# Nanobody mutations at a modelled interface with CutA

The target is the divalent-cation tolerance protein CutA from an unclassified Candidatus Omnitrophota bacterium.

Target sequence: MRFVCVFTTAPQLTFARKLAGLLIEKKLAACVTLIPSVESHYFWKGKKEKSREVQLIIKTTQKQFKKIERFFKKNHPYEVPELIGLPVLSASKNYSSWILSVLSDD

Starting nanobody, numbered sequentially along the chain: EVQLQESGGGLVQAGGSLRLSCAASGSTISNRNIGWYRQAPGKQREVVAVIKSDGNTLYVDSVKGRFTISRDNAKNTVYLQMNSLKPEDTAVYYCNVLWRRPRYNGEWGKGTLVTVSS

Backbone model:
């Protein structure tokens, strides 16, 4: 079983909390951590821009990634949200068991 | 390139209503996520309502139940119906696309001022 941390951002904490709650309720994630104030720096139309956002770190399994992508199409405020999965190299035995128990569809 | 122009702001007493308009030109907005933002003096611009391309709407808690975002594709226009207005709703209101990472991807318009007196 492969665990992943899925990264996305939201424009404000209210939207991030709604996404996190729905991800947990729908068993798409075992845990969602919010970092309430981050700055994203990027280029847009040749200009350097920055935005204040909320970072979501979604702890889940690789199996859930496509479901999260579909979930974002419906529930994410952005047209093209950040959707990056980072593989978890190692997780402790008890934490791994907990993730699997929470995401089981028995 | 889409250009968005805000209108419909004004002075209103608390408990009153206003309807803001976001008229688009240069391209259609029927397949875009459009947000209404507001910026109070000394504060950062914040999204208060979003209408997604599929018609789903999202609101921040402070306006939920009072504000309604809608779209008229034939007029290429997005609206914000603001009811039960409070003094804390006083701000310059802007509309823009919520496109890509990280998301504010249009040029900002001049906005439209909403002043809510007590």
């Amino acid at each position: 079983m492969r665990f992943v941390c899925v990264f996305t951002t939201a424009p404000q904490l209210t939207f991030a909390r709604k996404l996190a709650g729905l991800l947990i309720e729908k068993k798409l994630a075992a845990c969602v951590t919010l970092i309430p104030s981050v700055e994203s720096h990027y280029f847009w139309k040749g200009k350097k821009e920055k935005s204040r956002e909320v970072q979501l770190i979604i702890k889940t399994t690789q199996k859930q990634f496509k479901k999260i992508e579909r979930f974002f199409k419906k529930n994410h405020p952005y047209e093209v949200p950040e959707l990056i999965g980072l593989p978890v190299l190692s997780a402790s035995k008890n934490y791994s068991s907990w993730i699997l128990s929470v995401l089981s569809d028995d | 390139e889409v250009q968005l122009q805000e209108s419909g702001g004004g002075l209103v007493q608390a408990g009153g209503s206003l309807r803001l308009s976001c008229a688009a030109s240069g391209s259609t907005i029927s397949n875009r996520n459009i947000g209404w933002y507001r910026q109070a003096p000394g504060k950062q611009r914040e999204v208060v309502a979003v209408i997604k391309s599929d018609g789903n709407t999202l609101y921040v808690d402070s306006v939920k139940g009072r504000f309604t975002i809608s779209r008229d594709n034939a007029k290429n226009t997005v609206y914000l119906q603001m009811n039960s207005l409070k003094p804390e709703d006083t701000a310059v209101y802007y509309c823009n696309v919520l496109w890509r990472r990280p998301r504010y991807n249009g040029e900002w318009g001049k906005g439209t001022l909403v002043t809510v007196s007590s």

All structures and binding effects described here are computational predictions, not experimental measurements.

## CDR3 and CDR1 at the target's P77–E82 loop

With P102D in CDR3, the predicted affinity of the binder stays about where it was. The proline only grazes target Y42, S51 and E53, whereas the aspartate rests against target P11. One modest contact seems to substitute for another, and the starting design remains the running best.

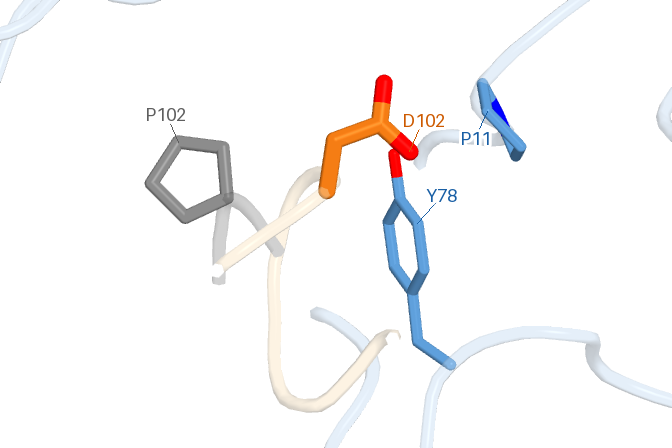
P102D near target P11 and Y78, with the old binder overlaid on the new pose (old side chain gray, new orange, target residues blue). The close-ups each come from a single predicted structure, whose polar contacts are dashed; the text goes by what most predictions agree on, which may be fewer bonds.

The next mutant carries N33L in CDR1, and modelled binding drops sharply. The asparagine hydrogen-bonds to the backbone of target P77 and, through its own backbone, to target E79. Leucine touches target Y78 and E79 but keeps neither bond, and the neighboring binder R32 loses its salt bridge to E79. Nonpolar contact appears to be a poor replacement for this polar network.

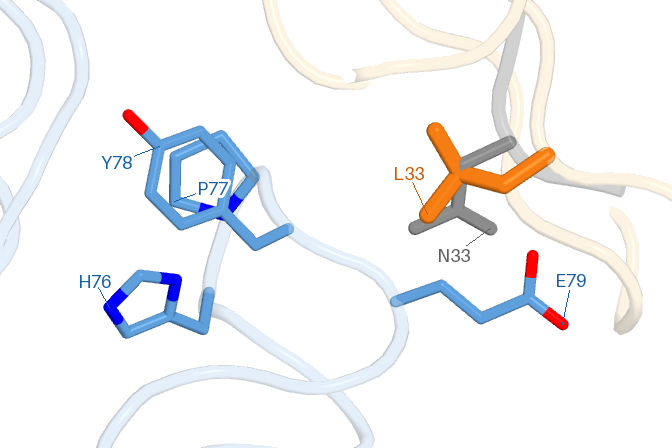
N33L beside target H76, P77, Y78 and E79.

R100I in CDR3 seems to enhance affinity in the model. The arginine lies against target V80, while isoleucine only brushes Y78 and V80. The gains are nearby: binder R101 now contacts target S51 and Y78, and binder R103 reaches target E49. The shorter, branched side chain may help by positioning the loop. R100I is carried forward in the new running best.

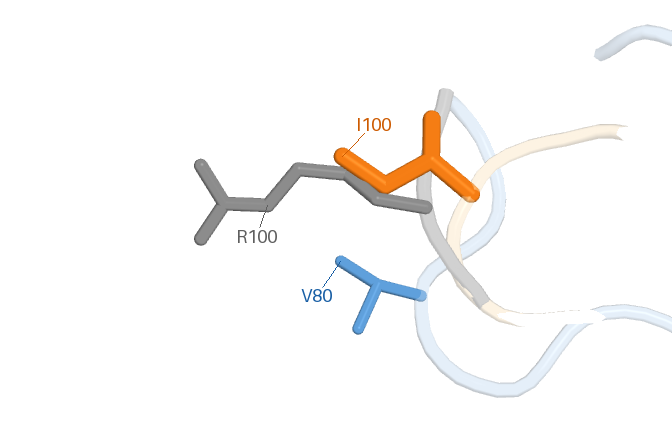
R100I beside target V80.

N33W is predicted to compromise binding severely. The mutant cannot be placed reliably on the target, so its contacts are unknown. Like leucine, the bulky indole probably cannot reproduce the fit of the small amide against the backbone of target P77.

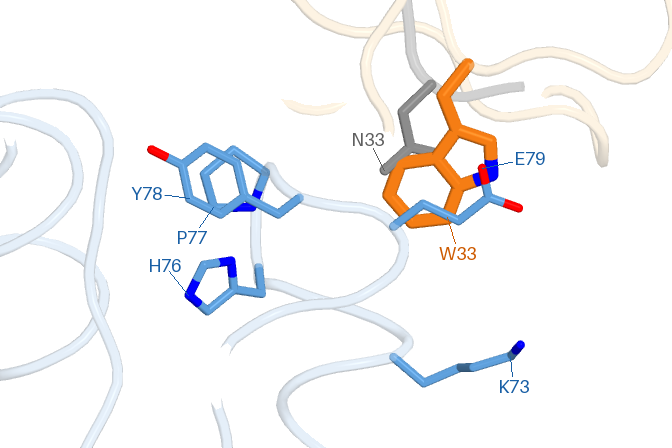
N33W with target K73, H76, P77, Y78 and E79.

In the G106V mutant, the modelled interaction is weakened. The backbone of this CDR3 glycine hydrogen-bonds to target E49, whereas valine makes no consistent contact. Binder W99 also loses its backbone pairing with target E79 and V80. Glycine may permit a loop conformation that a β-branched residue resists.

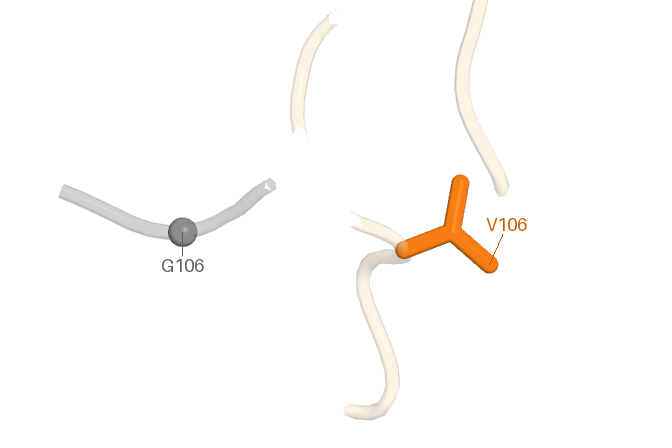
G106V, with the old binder overlaid on the new pose and no target residue close enough to draw.

R32G in CDR1 is expected to leave the binder far less able to bind. Arginine lies along target E79 and forms a salt bridge with it, while glycine hardly reaches that residue. A salt bridge gained between binder R101 and target E82 does not compensate, which suggests that the charge pair at E79 is especially valuable.

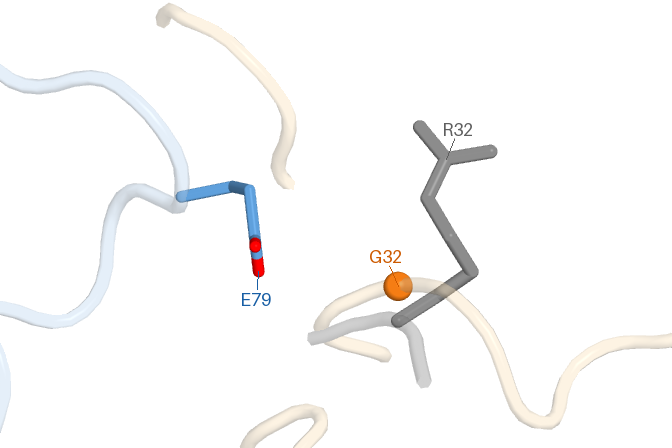
R32G beside target E79.

## CDR3 along the target's strands and adjoining loop

With R103Y, predicted affinity falls. The arginine contacts target W44 and E49, but tyrosine only skims Y42 and W44, and binder R101 loses contact with target S40 and S51. A flexible cation probably suits this mixed aromatic and acidic surface better than a rigid ring.

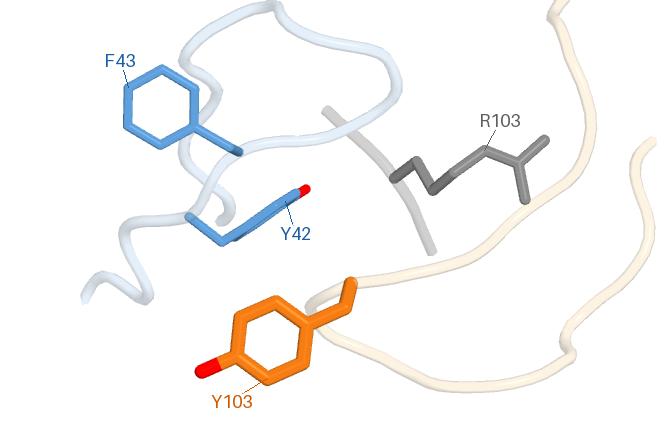
R103Y near target Y42 and F43, with the old binder overlaid on the new pose.

The following mutant carries I100V, and binding drops in the model. Both side chains touch target Y78 and V80 only lightly, so their direct contacts do not explain the difference. Elsewhere, binder R101 loses target S51 and binder Y104 loses its backbone bond to target K50. Isoleucine may hold the loop in a way that neither the smaller valine nor the longer arginine does.

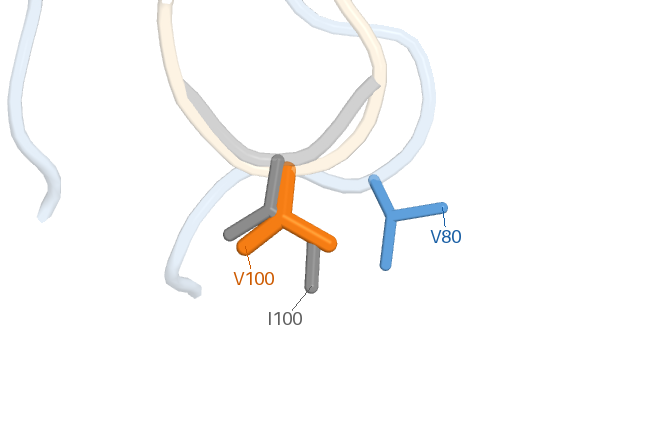
I100V beside target V80.

Y104N seems to diminish predicted affinity. The tyrosine rests against target K50, and its backbone hydrogen-bonds to both E49 and K50. Asparagine retains only a faint contact with E49, so this part of CDR3 appears to lose its hold on the target strand.

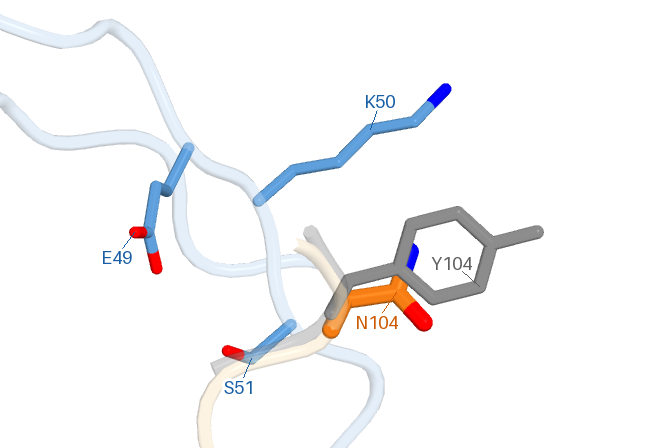
Y104N with target E49, K50 and S51.

L98I appears to be neutral for computed binding. Both isomers contact target Y78 and pair with E79 backbone to backbone, an interaction that evidently tolerates the change in branching. A new salt bridge between binder E107 and target K45 brings no clear benefit, and the running best keeps leucine.

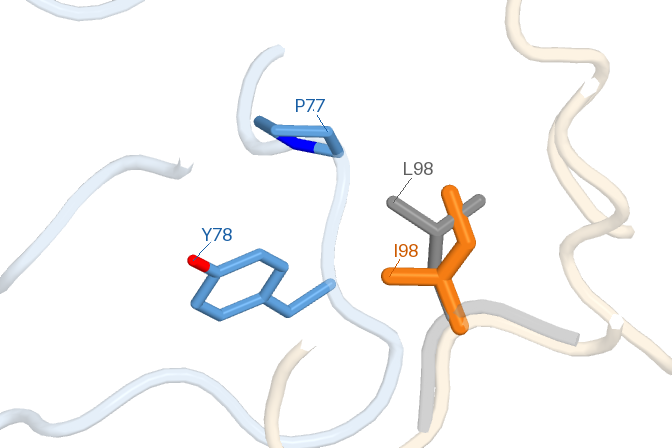
L98I beside target P77 and Y78.

## CDR2 at the target's F15 helix

In the V50Y mutant, the predicted interaction is greatly weakened. The binder's valine makes a compact hydrophobic contact with target F15. With tyrosine the model finds no dependable binding arrangement. Crowding by the larger ring is a plausible cause, but no contacts are available to confirm it.

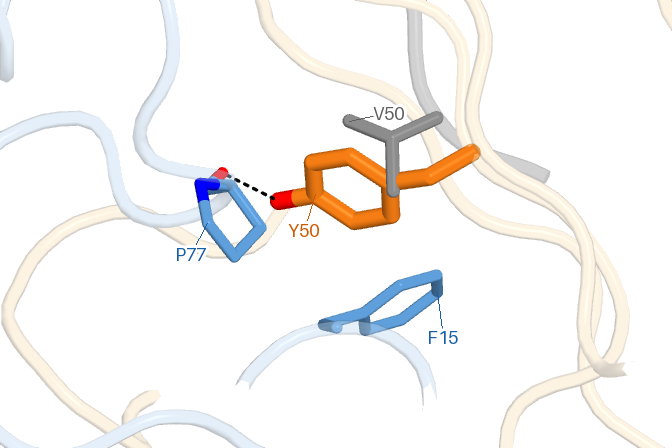
V50Y with target F15 and P77.

## CDR3 and CDR1 at the target's charged residues

R101I is expected to leave the binder much less able to bind. The CDR3 arginine stretches across target S40, Y42, S51 and Y78 and forms a salt bridge with E53. Isoleucine instead touches target E53, Y78, P81 and E82, and binder Y104 loses its hold on target K50. Placing a hydrocarbon beside two carboxylates, with no way to hydrogen-bond to them, is likely to be costly.

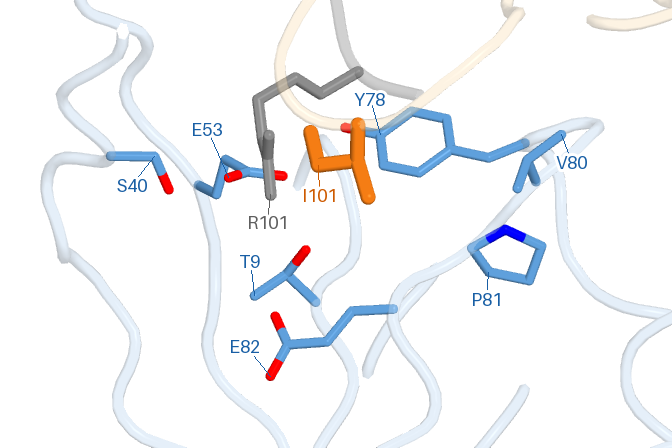
R101I among target T9, S40, E53, Y78, V80, P81 and E82.

With R32M in CDR1, predicted affinity falls steeply. Methionine is long and flexible like arginine, but it cannot form the salt bridge and scarcely meets target E79. Together with the glycine mutant, this suggests that length is insufficient and that the charged group matters.

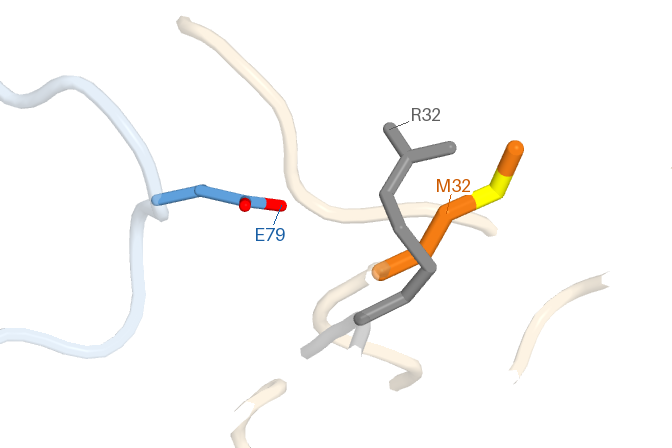
R32M beside target E79.

The next mutant carries Y104D in CDR3, and modelled binding holds roughly steady. Like tyrosine, aspartate touches target K50 and pairs with its backbone. It loses the bond to E49 but adds a salt bridge to K50, contact with S51 and a hydrogen bond to the backbone of target R52. Unlike asparagine, it stays on the strand, perhaps because of its charge. The running best retains tyrosine.

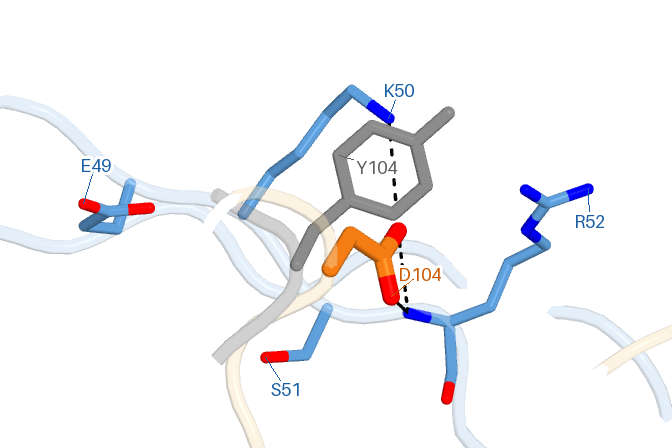
Y104D with target E49, K50, S51 and R52.

R101H seems to enhance affinity in the model. Histidine gives up the arginine's contacts with target S40, Y42, S51 and Y78 and settles against T9, P81 and E82. A hydrogen bond to target E53 replaces the salt bridge, and the histidine backbone pairs with that of V80. The compact ring appears to fit this site while still offering E53 the polar partner that isoleucine cannot. R101H joins R100I in the running best.

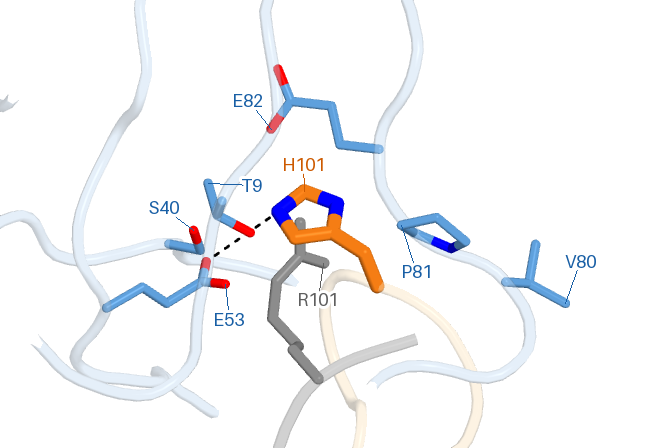
R101H among target T9, S40, E53, V80, P81 and E82, with the old binder overlaid on the new pose.

## CDR2 at the target's K73 and K74

D54N is predicted to compromise binding. The CDR2 aspartate is only marginally in contact with target K74, as is asparagine with K73 and K74. Removing a negative charge near these lysines may weaken a longer-range attraction. Binder H101 also loses its contacts with target T9, V80 and P81, a distant change that the local contacts do not explain.

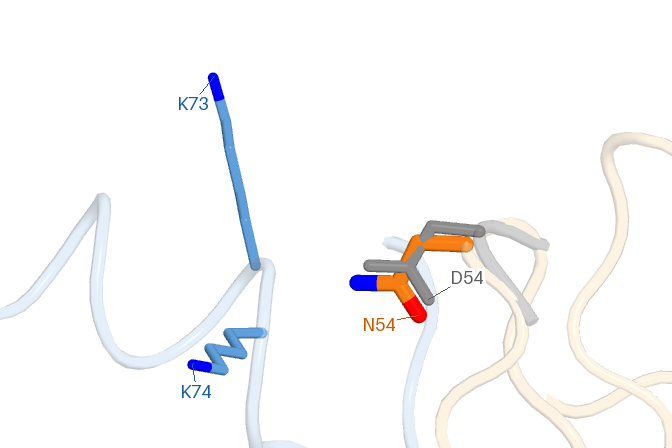
D54N near target K73 and K74.

## CDR3 around binder H101

In the P102D mutant, now built on R100I+R101H, the modelled interaction is greatly weakened. Here the proline rests against target Y42, and its backbone hydrogen-bonds to S51. Aspartate contacts target P11 and Y78 and bonds to S51 and Y78, but binder H101 loses target T9 and its backbone pairing with V80. The same mutation is neutral in the starting design, so proline's rigidity may matter only once the loop has rearranged.

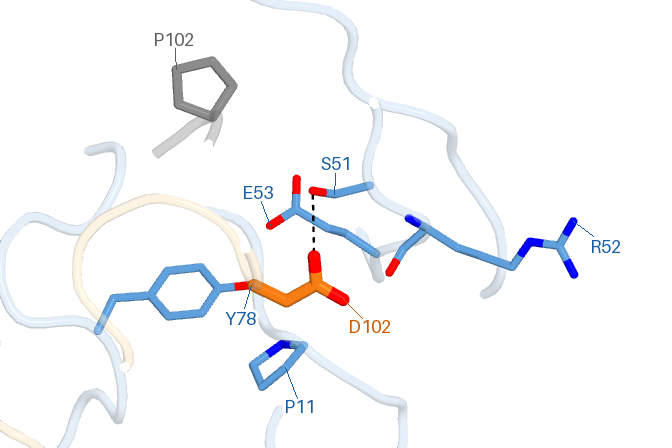
P102D with target P11, S51, R52, E53 and Y78, the old binder overlaid on the new pose.

Y104D, also retested on this running best, is expected to leave the binder less able to bind. The tyrosine now lies against target Y78. Aspartate returns to the strand, touching target S51 and bonding to the backbones of K50 and R52, but without the earlier salt bridge. Binder H101 loses target T9, V80 and P81, which suggests that the added hydrogen bonds come at the expense of the histidine's placement.

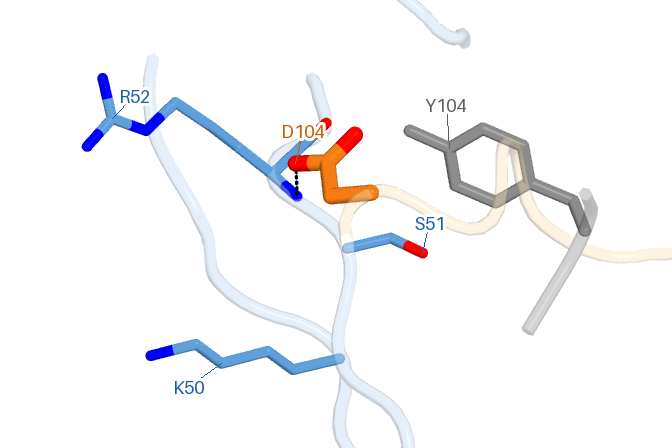
Y104D with target K50, S51 and R52, the old binder overlaid on the new pose.

With W99R, predicted affinity falls. Both residues touch target E79 and pair with the backbone of E79 and V80, but only tryptophan contacts target W44. Arginine forms no salt bridge in return, so the loss of that aromatic contact is the likely cause.

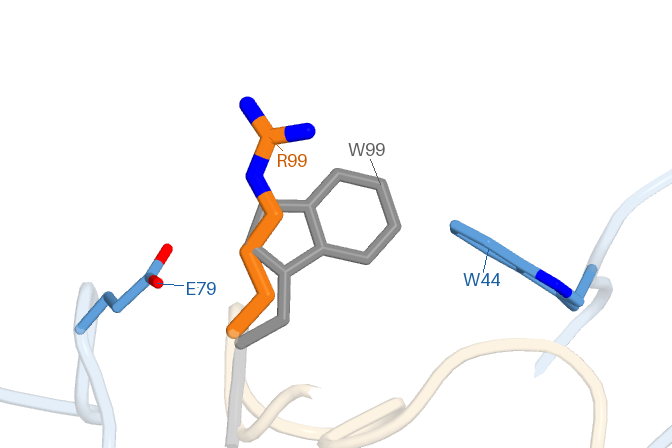
W99R beside target W44 and E79.

## The final interface and what CutA favors

The best design overall carries R100I+R101H. It is predicted to bind far better than the starting nanobody, and its interface is modelled with confidence.

Final sequence: EVQLQESGGGLVQAGGSLRLSCAASGSTISNRNIGWYRQAPGKQREVVAVIKSDGNTLYVDSVKGRFTISRDNAKNTVYLQMNSLKPEDTAVYYCNVLWIHPRYNGEWGKGTLVTVSS

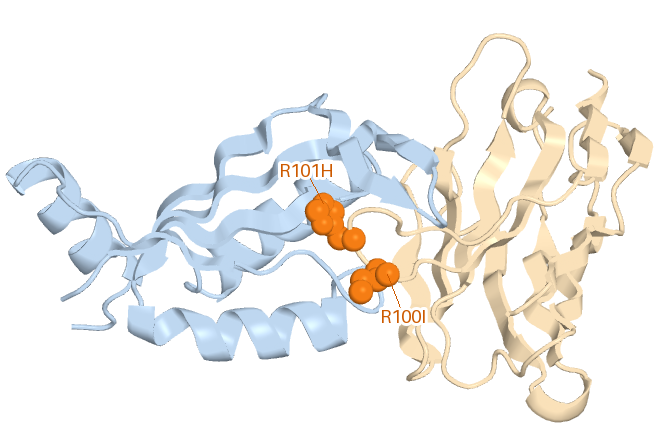
The final complex, with the target pale blue, the binder pale orange and the side chains that differ from the start as orange spheres.

The predictions favor a binder anchored on the target's P77–E82 loop. In CDR1, this calls for a positive side chain at position 32 to pair with target E79 and a small amide at 33 to bond to the P77 backbone. In CDR3, positions 98, 99 and 101 pair with the backbone of target E79 and V80. Leucine or isoleucine serves at 98, tryptophan at 99 reaches target W44, and isoleucine is preferred at 100. Position 101 favors a polar partner for target E53, with histidine the best of those tested.

The rest of CDR3 appears to support this arrangement, with proline at 102, arginine at 103 facing target W44 and E49, tyrosine at 104 against target Y78, and glycine at 106. In CDR2, the models favor a small hydrophobic residue at 50 against target F15 and an acidic one at 54 near target K74.

The changes to avoid are uncharged replacements for binder R32, hydrophobic residues at 33 or 101, and a large ring at 50. Extra hydrogen bonds are not predicted to help when they displace H101, and a mutation that is neutral in one version of CDR3 can be costly in another.